# Side-chain swaps in a minibinder against an LpdD-like protein

The target is an LpdD-like chaperone-like domain-containing protein from Chloroflexota, and the binder is a 71-residue miniprotein.

Target sequence: MRRFDLSTSSRHRLSSEEGRYQIHATATLIGDDLLVAIWGGTKPHIGAVAVALPRPSIADPFDSAQDKPRITSSTSSVFTLLGHKEDEVVKMVSERLSARLEKNVVVTAGIHWDNLPEEAIEGIVHNCRKLADEIHARIIREGG

Starting binder sequence: MTKEERDAMQLEGLIELMELQLKKLKALDPDKLVKVSFYAYPSGTEHKYEFIGSVKTVIKSIEASKKELEQ

This is the structural model for those sequences.
């Protein structure tokens, strides 16, 4: 079983630096499973955890490939502490990575800024999506 | 794979996640307030199952939902 240790062997910390709302992540392969921790803000603490499992689904309404499963989606579960809004981020990142990598994925997130305007929330979600795509690209580049 | 087979694999994943969360929840303070959600995509459509309350109440609700899904 190949091991990728993206956070320790290279000390890769993934950052999106768009705008004022910098988001960081570490990604660790544990066997075939992927563990991702995401954080940002002035007082980060973990508010949500998601687990996603790759499961076939119909992603294209005209999909006629009936002989083979399509791994284009995932089934997920989110545990959220009440008063925390990281559930959207962990759901999106875990499902996206699980479906695209065909791996079980666990994502934790601790993202907190005081007095966050509405448009900044969209920017934070966008930054998290960019980090997920970078994690995907790095894992594919390093042989999975 | 048929539509029915893909839907069954989605249900299998959902049940597996419910079992995982139940195991973890049973180790927590039964009075702690939590939110636990599950997402599955039978036929490509998002189905969300969300449980909010004390750990004790959430456990009972997940167990009931899991039983209904297994019928």
């Amino acid at each position: 079983m190949r091991r990728f240790d993206l956070s320790t062997s290279s000390r890769h910390r993934l950052s999106s630096e768009e705008g004022r709302y910098q988001i960081h992540a570490t990604a660790t392969l544990i066997g075939d499973d992927l563990l991702v921790a995401i954080w940002g803000g002035t007082k980060p603490h973990i508010g949500a955890v998601a687990v996603a499992l790759p499961r076939p689904s119909i992603a294209d309404p005209f999909d006629s490939a009936q002989d083979k499963p399509r791994i284009t989606s995932s089934t997920s579960s989110v545990f959220t502490l009440l008063g925390h809004k990281e559930d959207e981020v962990v759901k999106m990142v875990s499902e996206r990575l699980s479906a695209r990598l065909e791996k079980n994925v666990v994502v934790t997130a601790g993202i907190h800024w005081d007095n966050l305007p509405e448009e900044a929330i969209e920017g934070i979600v966008h930054n998290c999506r960019k980090l997920a795509d970078e994690i995907h690209a790095r894992i594919i580049r390093e042989g999975g | 794979m048929t539509k029915e087979e893909r839907d069954a694999m989605q249900l299998e994943g959902l049940i597996e996640l419910m079992e995982l969360q139940l195991k973890k929840l049973k180790a927590l303070d039964p009075d702690k307030l939590v939110k636990v959600s599950f997402y599955a995509y039978p036929s490509g459509t998002e189905h969300k199952y969300e449980f909010i309350g004390s750990v004790k109440t959430v456990i009972k609700s997940i167990e009931a939902s899991k039983k209904e899904l297994e019928q």

The site centres on a target strand running from S73 to L81. The binder's first strand pairs with it through backbone hydrogen bonds from K35, S37 and F38's neighbour Y39, while its first helix lies across target V51, L53 and R55 to I58. A target helix beside the paired strands offers the charged residues D87, K91 and E95.

All structures and binding outcomes here are computed, not measured. Each variant is made from, and compared with, the best design so far, called the working design.

## Q10H and Y39F

Helix residue Q10 hydrogen-bonds to the backbone of target P56, and strand residue Y39 rests against target V78 and K91. Predicted engagement of the target intensifies, and both swaps enter the working design. H10 keeps the P56 bond, adds one to target T75 and lies against target R55, while F39 retains K91 but loses V78. The histidine's added contacts may explain the gain, although neither swap is tested alone.

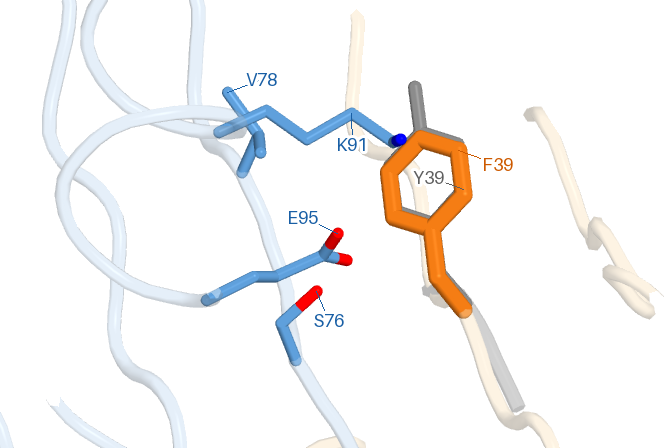
Y39F beside target S76, V78, K91 and E95, with the old side chain gray, the new one orange and target residues blue. These views use one predicted model apiece and draw its polar contacts as dashes; the text counts only contacts that most of the models share.

## L14T and V36Y

Helix residue L14 contacts target T75, while strand residue V36 grazes target S77 to F79. The computed result is a large loss relative to the working design. The binder can no longer be placed reliably; tyrosine may crowd the paired strands, or threonine may weaken the helix.

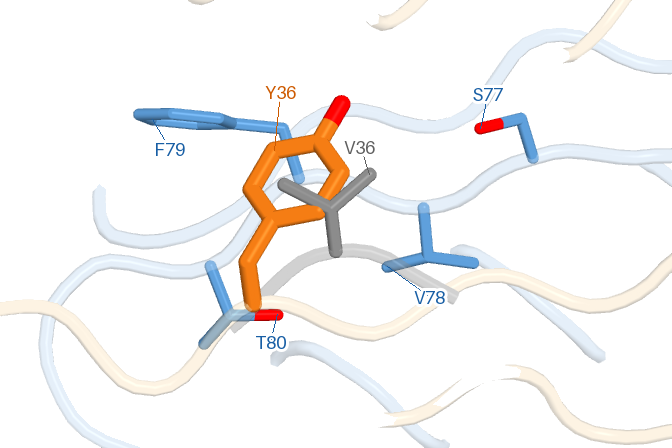
V36Y, overlaid on the working design's pose, near target S77 to T80.

## S37F and F39W

Binder S37 and F39 pair with target V78 and S76, and F39 also meets target K91. All told, this variant is predicted to bind much more weakly. The larger rings preserve these interactions, so the contacts do not explain the loss.

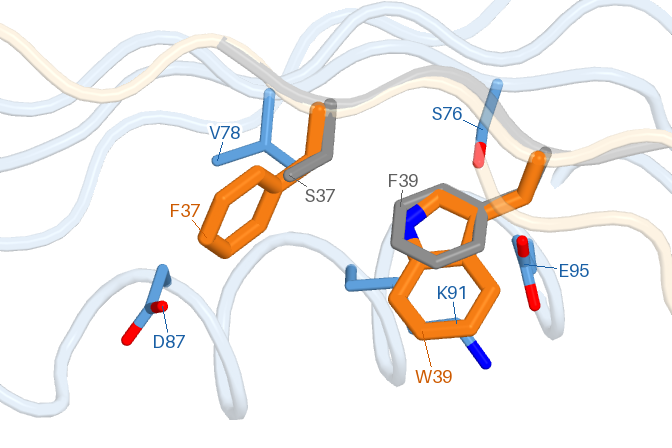
S37F and F39W with target S76, V78, D87, K91 and E95.

## L33F and S43A

Strand residue L33 brushes target L81 and L82, and loop residue S43 skirts target S57, I58 and P61. With these swaps, the binder is expected to bind far less tightly. Neither new residue holds a contact, and binder R6 loses target S57 and I58. Gains along the strand apparently fail to compensate.

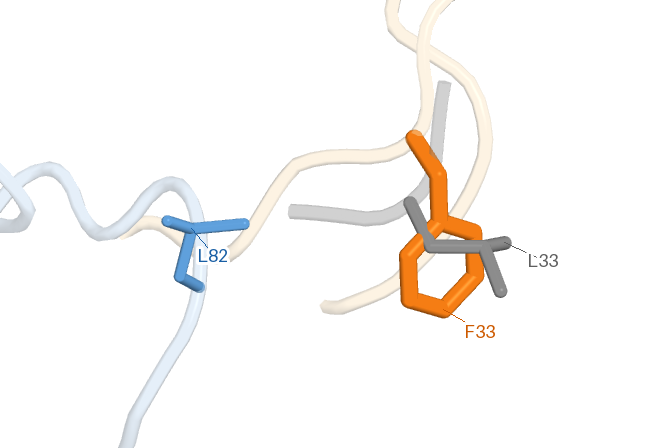
L33F near target L82.

## L25A and T45N

Helix residue L25 leans on target F79, and loop residue T45 on target P61. Modelled engagement persists essentially unchanged, and neither swap is kept. N45 still meets P61, whereas A25 lets go of F79. Binder V36 now reaches F79 and binder L33 pairs with target L82, which may offset the missing leucine.

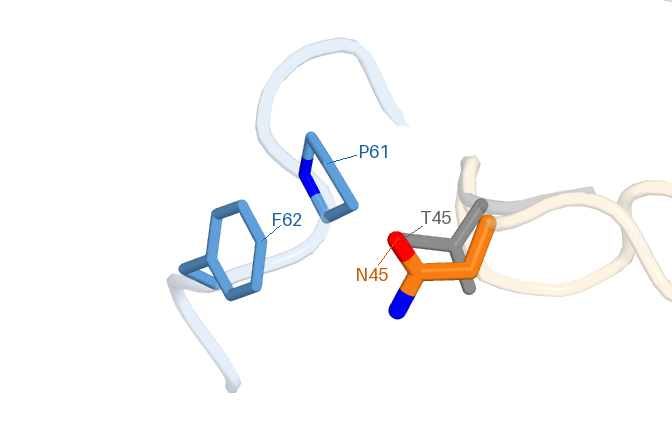
T45N beside target P61 and F62.

## L17F and L25Q

On the helix, L17 nestles among target V51, L53 and T75 to S77, while L25 touches target F79. Predicted binding falls far below that of the working design, and no dependable bound arrangement emerges. Since position 25 tolerates alanine, excess bulk at 17 is a plausible cause, though a polar glutamine beside F79 could contribute.

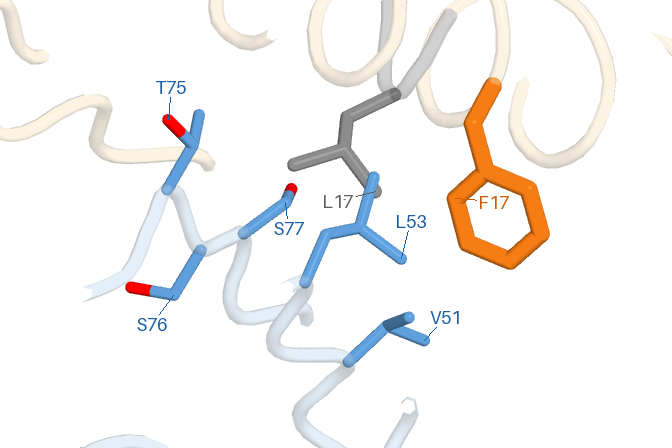
L17F, overlaid on the working design's pose, among target V51, L53 and T75 to S77.

## G13W and L33I

Helix residue G13 makes only glancing contact with target L53, R55 and T75, as does strand residue L33 with target L81 and L82. Overall, the variant binds much more weakly in the model. Its placement is uncertain, but tryptophan probably needs more room than exists between helix and target.

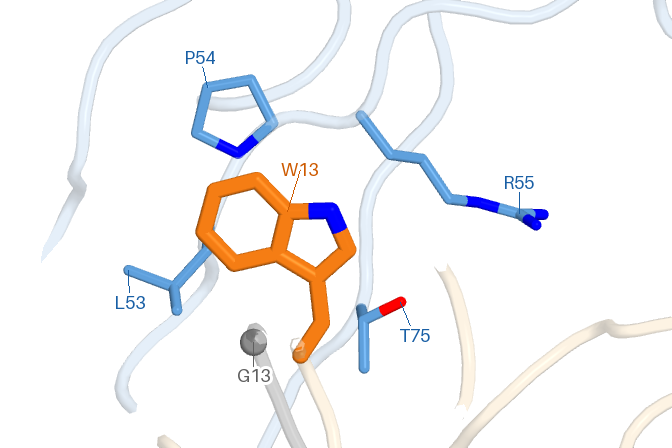
G13W with target L53, P54, R55 and T75.

## L20Y and P42R

Helix residue L20 just reaches target V51, and loop residue P42 grazes target S57 and I58. With these swaps, the binder is expected to bind less tightly. Y20 settles against V51, but R42 finds no lasting partner. Hydrogen bonds from binder H10 to target T75 and binder Y41 to target K91 disappear, and binder E46 approaches the like-charged target E95. These costs seem to outweigh the added packing.

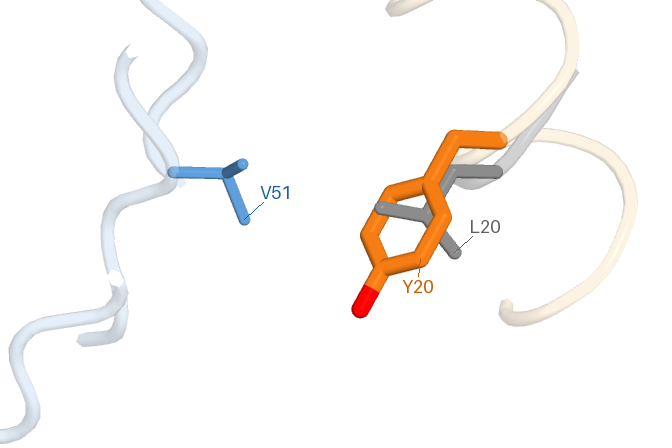
L20Y beside target V51.

## L17F and L20A

Binder L17 sits between target V51, L53 and the paired target strand, with L20 a helical turn away at the edge of V51. Predicted engagement wanes sharply. F17 reaches the same residues as leucine, A20 loses contact, and binder H10 no longer hydrogen-bonds to target T75. Both variants carrying F17 fare badly, suggesting that the ring disturbs the seating of the helix.

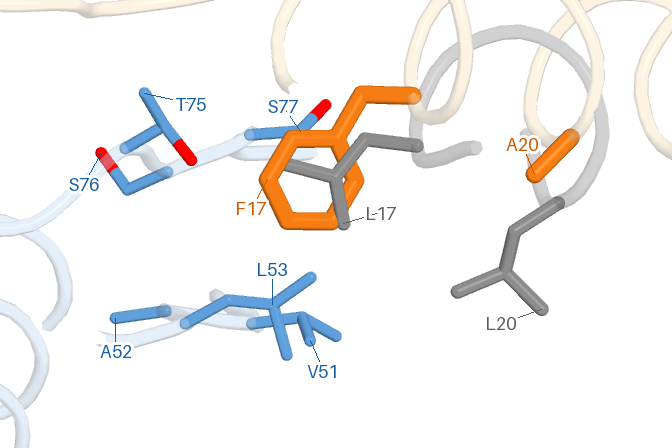
L17F and L20A with target V51 to L53 and T75 to S77.

## F38Q and F39H

Strand residues F38 and F39 lie against target S77 and K91, respectively. The computed outcome is a large loss in binding, with no trustworthy model of the complex. Replacing two adjacent hydrophobic rings with polar groups may destabilize the strand that pairs with the target.

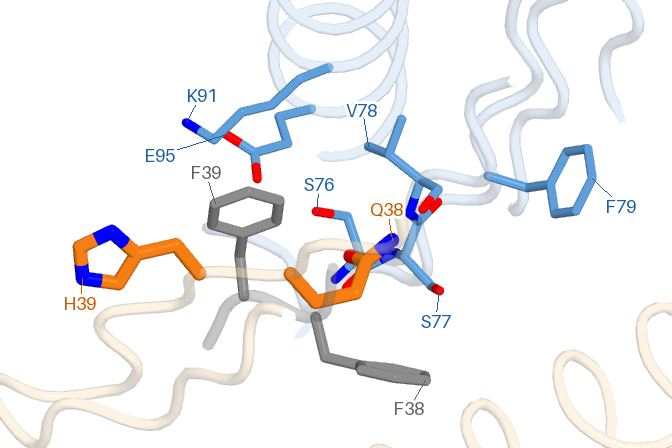
F38Q and F39H, overlaid on the working design's pose, near target S76 to F79, K91 and E95.

## E16L and Q21L

On the helix, E16 lightly touches target L53 and R55, and Q21 hydrogen-bonds to target S77. All told, the variant is predicted to bind far more weakly, and its position on the target is unresolved. Leucine cannot replace the glutamine's hydrogen bond and might leave the S77 hydroxyl buried without a partner.

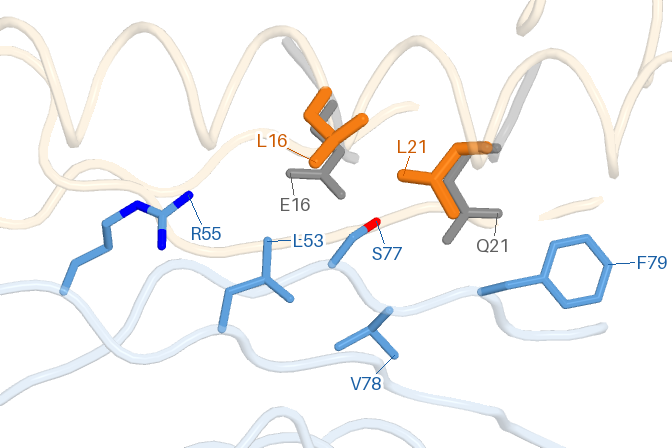
E16L and Q21L, overlaid on the working design's pose, near target L53, R55 and S77 to F79.

## E16M and P42Y

Binder E16 sits at the margin of target L53 and R55, and P42 at that of target S57 and I58. With these swaps, much looser binding is expected. M16 remains peripheral and Y42 holds no contact. Binder Y41 loses its hydrogen bonds to target K91 and E95, while binder E46 nears E95, suggesting that proline helps to shape this loop.

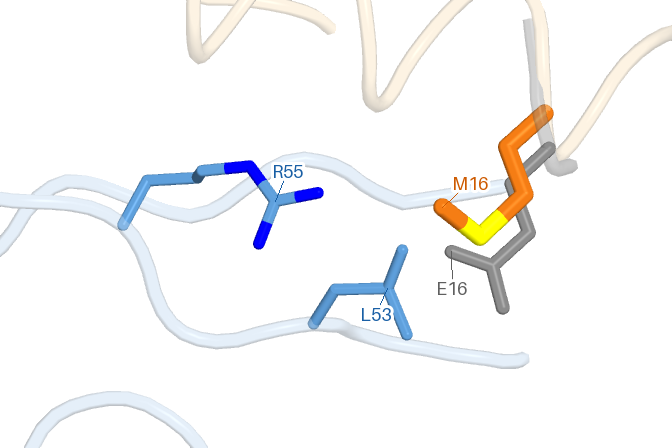
E16M near target L53 and R55.

## R6V and G13A

Helix residue R6 lies along target P56, S57 and I58, while G13 scarcely reaches target L53, R55 and T75. Predicted engagement intensifies, and both swaps join the working design. V6 retains P56 and I58, A13 fits against R55 and T75, and binder P42 gains a backbone hydrogen bond with I58. Alanine plausibly fills a small gap and steadies the helix, but its contribution cannot be separated from valine's.

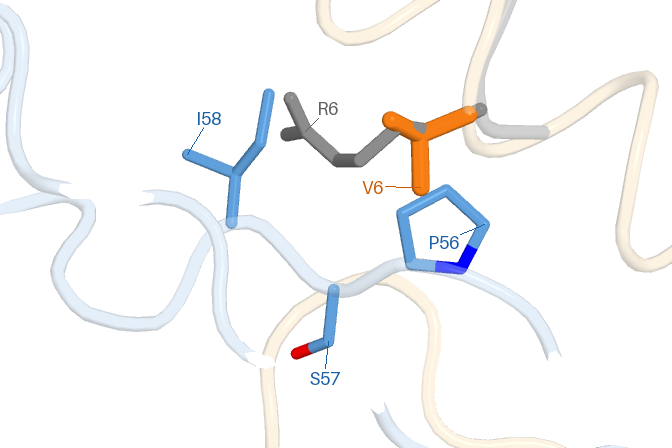
R6V beside target P56, S57 and I58.

## H10L and I52Y

Binder H10 hydrogen-bonds to target P56 and T75 and rests on target R55; I52, on the second strand, touches target L82. The result is a large predicted loss relative to the working design. L10 keeps the R55 contact but forms neither bond, and Y52 leaves L82. Either deficit could matter.

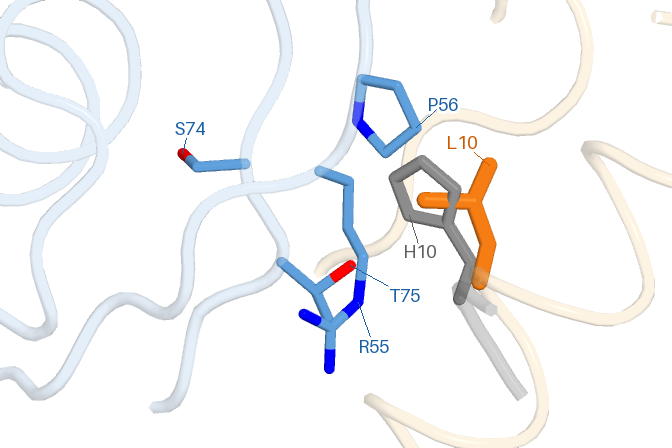
H10L with target R55, P56, S74 and T75.

## E12Q and A13P

Helix residue E12 has no consistent target partner, whereas A13 meets target R55 and T75. Overall, modelled binding is much weaker. Q12 stays out of contact and P13 keeps both partners, but binder V6, M9 and H10 lose packing against target P56 or R55. Proline, which lacks a backbone amide hydrogen, probably distorts the helix.

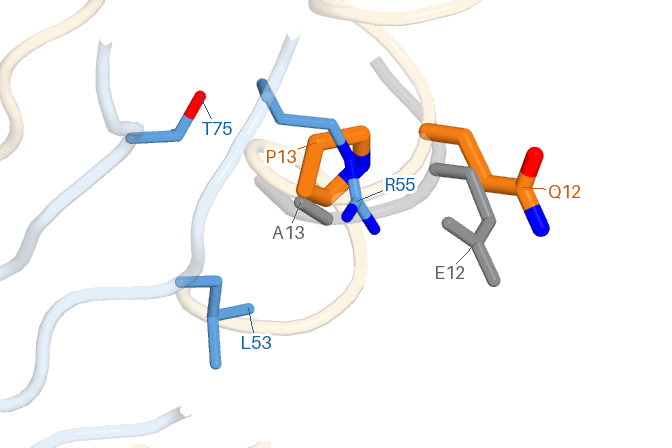
E12Q and A13P near target L53, R55 and T75.

## L14H and K35R

Helix residue L14 now only brushes target T75. Strand residue K35 pairs with and lies against target T80, and forms a salt bridge with target D87. The variant is expected to bind about as tightly, and the working design stands. H14 remains marginal, while R35 keeps the backbone bond and salt bridge and shifts its packing to target L82. Either positive side chain appears adequate.

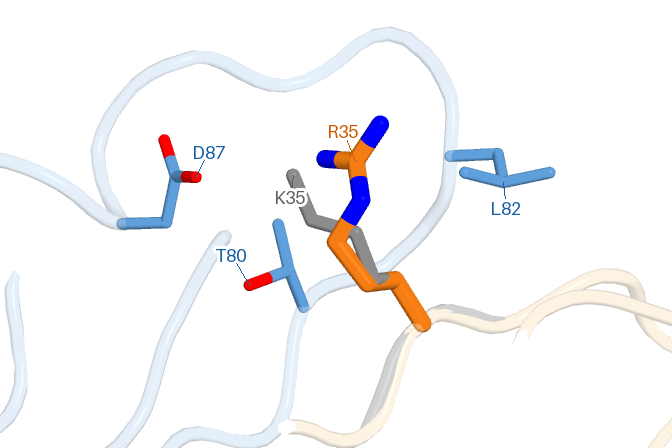
K35R with target T80, L82 and D87.

## H10K and P42T

Binder H10 bridges target P56 and T75 beside R55, and binder P42 shares a backbone hydrogen bond with target I58. Computed engagement wanes steeply. K10 retains only the contact with the like-charged R55, T42 releases I58, and binder Y41 loses its backbone bond to target S57. Binder E46 again nears target E95, so both helix and loop probably suffer.

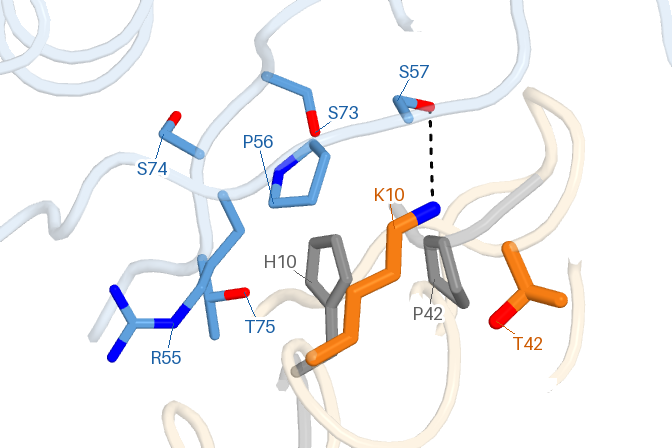
H10K and P42T with target R55 to S57 and S73 to T75.

## The resulting design and its interface

The best design carries R6V, Q10H, G13A and Y39F, and is predicted to bind far better than the starting sequence, with a confidently modelled interface.

Final binder sequence: MTKEEVDAMHLEALIELMELQLKKLKALDPDKLVKVSFFAYPSGTEHKYEFIGSVKTVIKSIEASKKELEQ

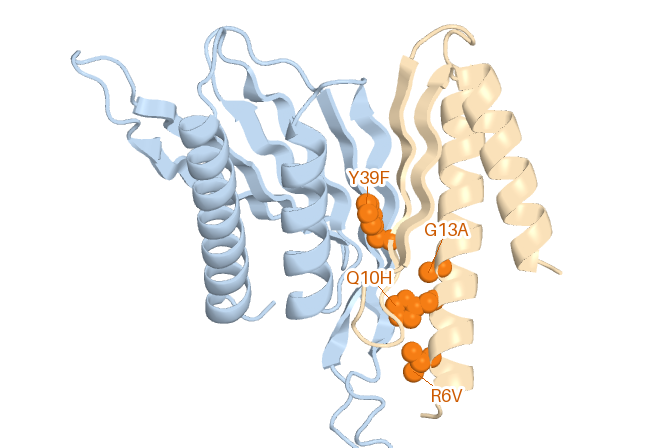
The final complex, with the target pale blue, the binder pale orange and side chains that differ from the start as orange spheres.

The predictions favor a binder that pairs with target S76, V78 and T80 through the backbone of positions 39, 37 and 35. That strand is well served by phenylalanine at 38 and 39, serine at 37, and lysine or arginine at 35 opposite target D87. In the following loop, Y41 bonds to target K91 and E95, apparently supported by P42: every variant replacing that proline costs Y41 a hydrogen bond and brings binder E46 near target E95.

On the helix, the predictions favor closely fitted side chains: valine at 6 against target P56 and I58, histidine at 10 bridging target P56 and T75, alanine at 13, leucine at 17 against target V51 and L53, and glutamine at 21 bonding to target S77. Because the swaps come in pairs, each assignment is an inference. On that evidence, a design should avoid large rings at 13, 17, 36 and 37, proline within the helix, polar replacements for the strand's phenylalanines, and side chains that give up the hydrogen bonds at 10 and 21.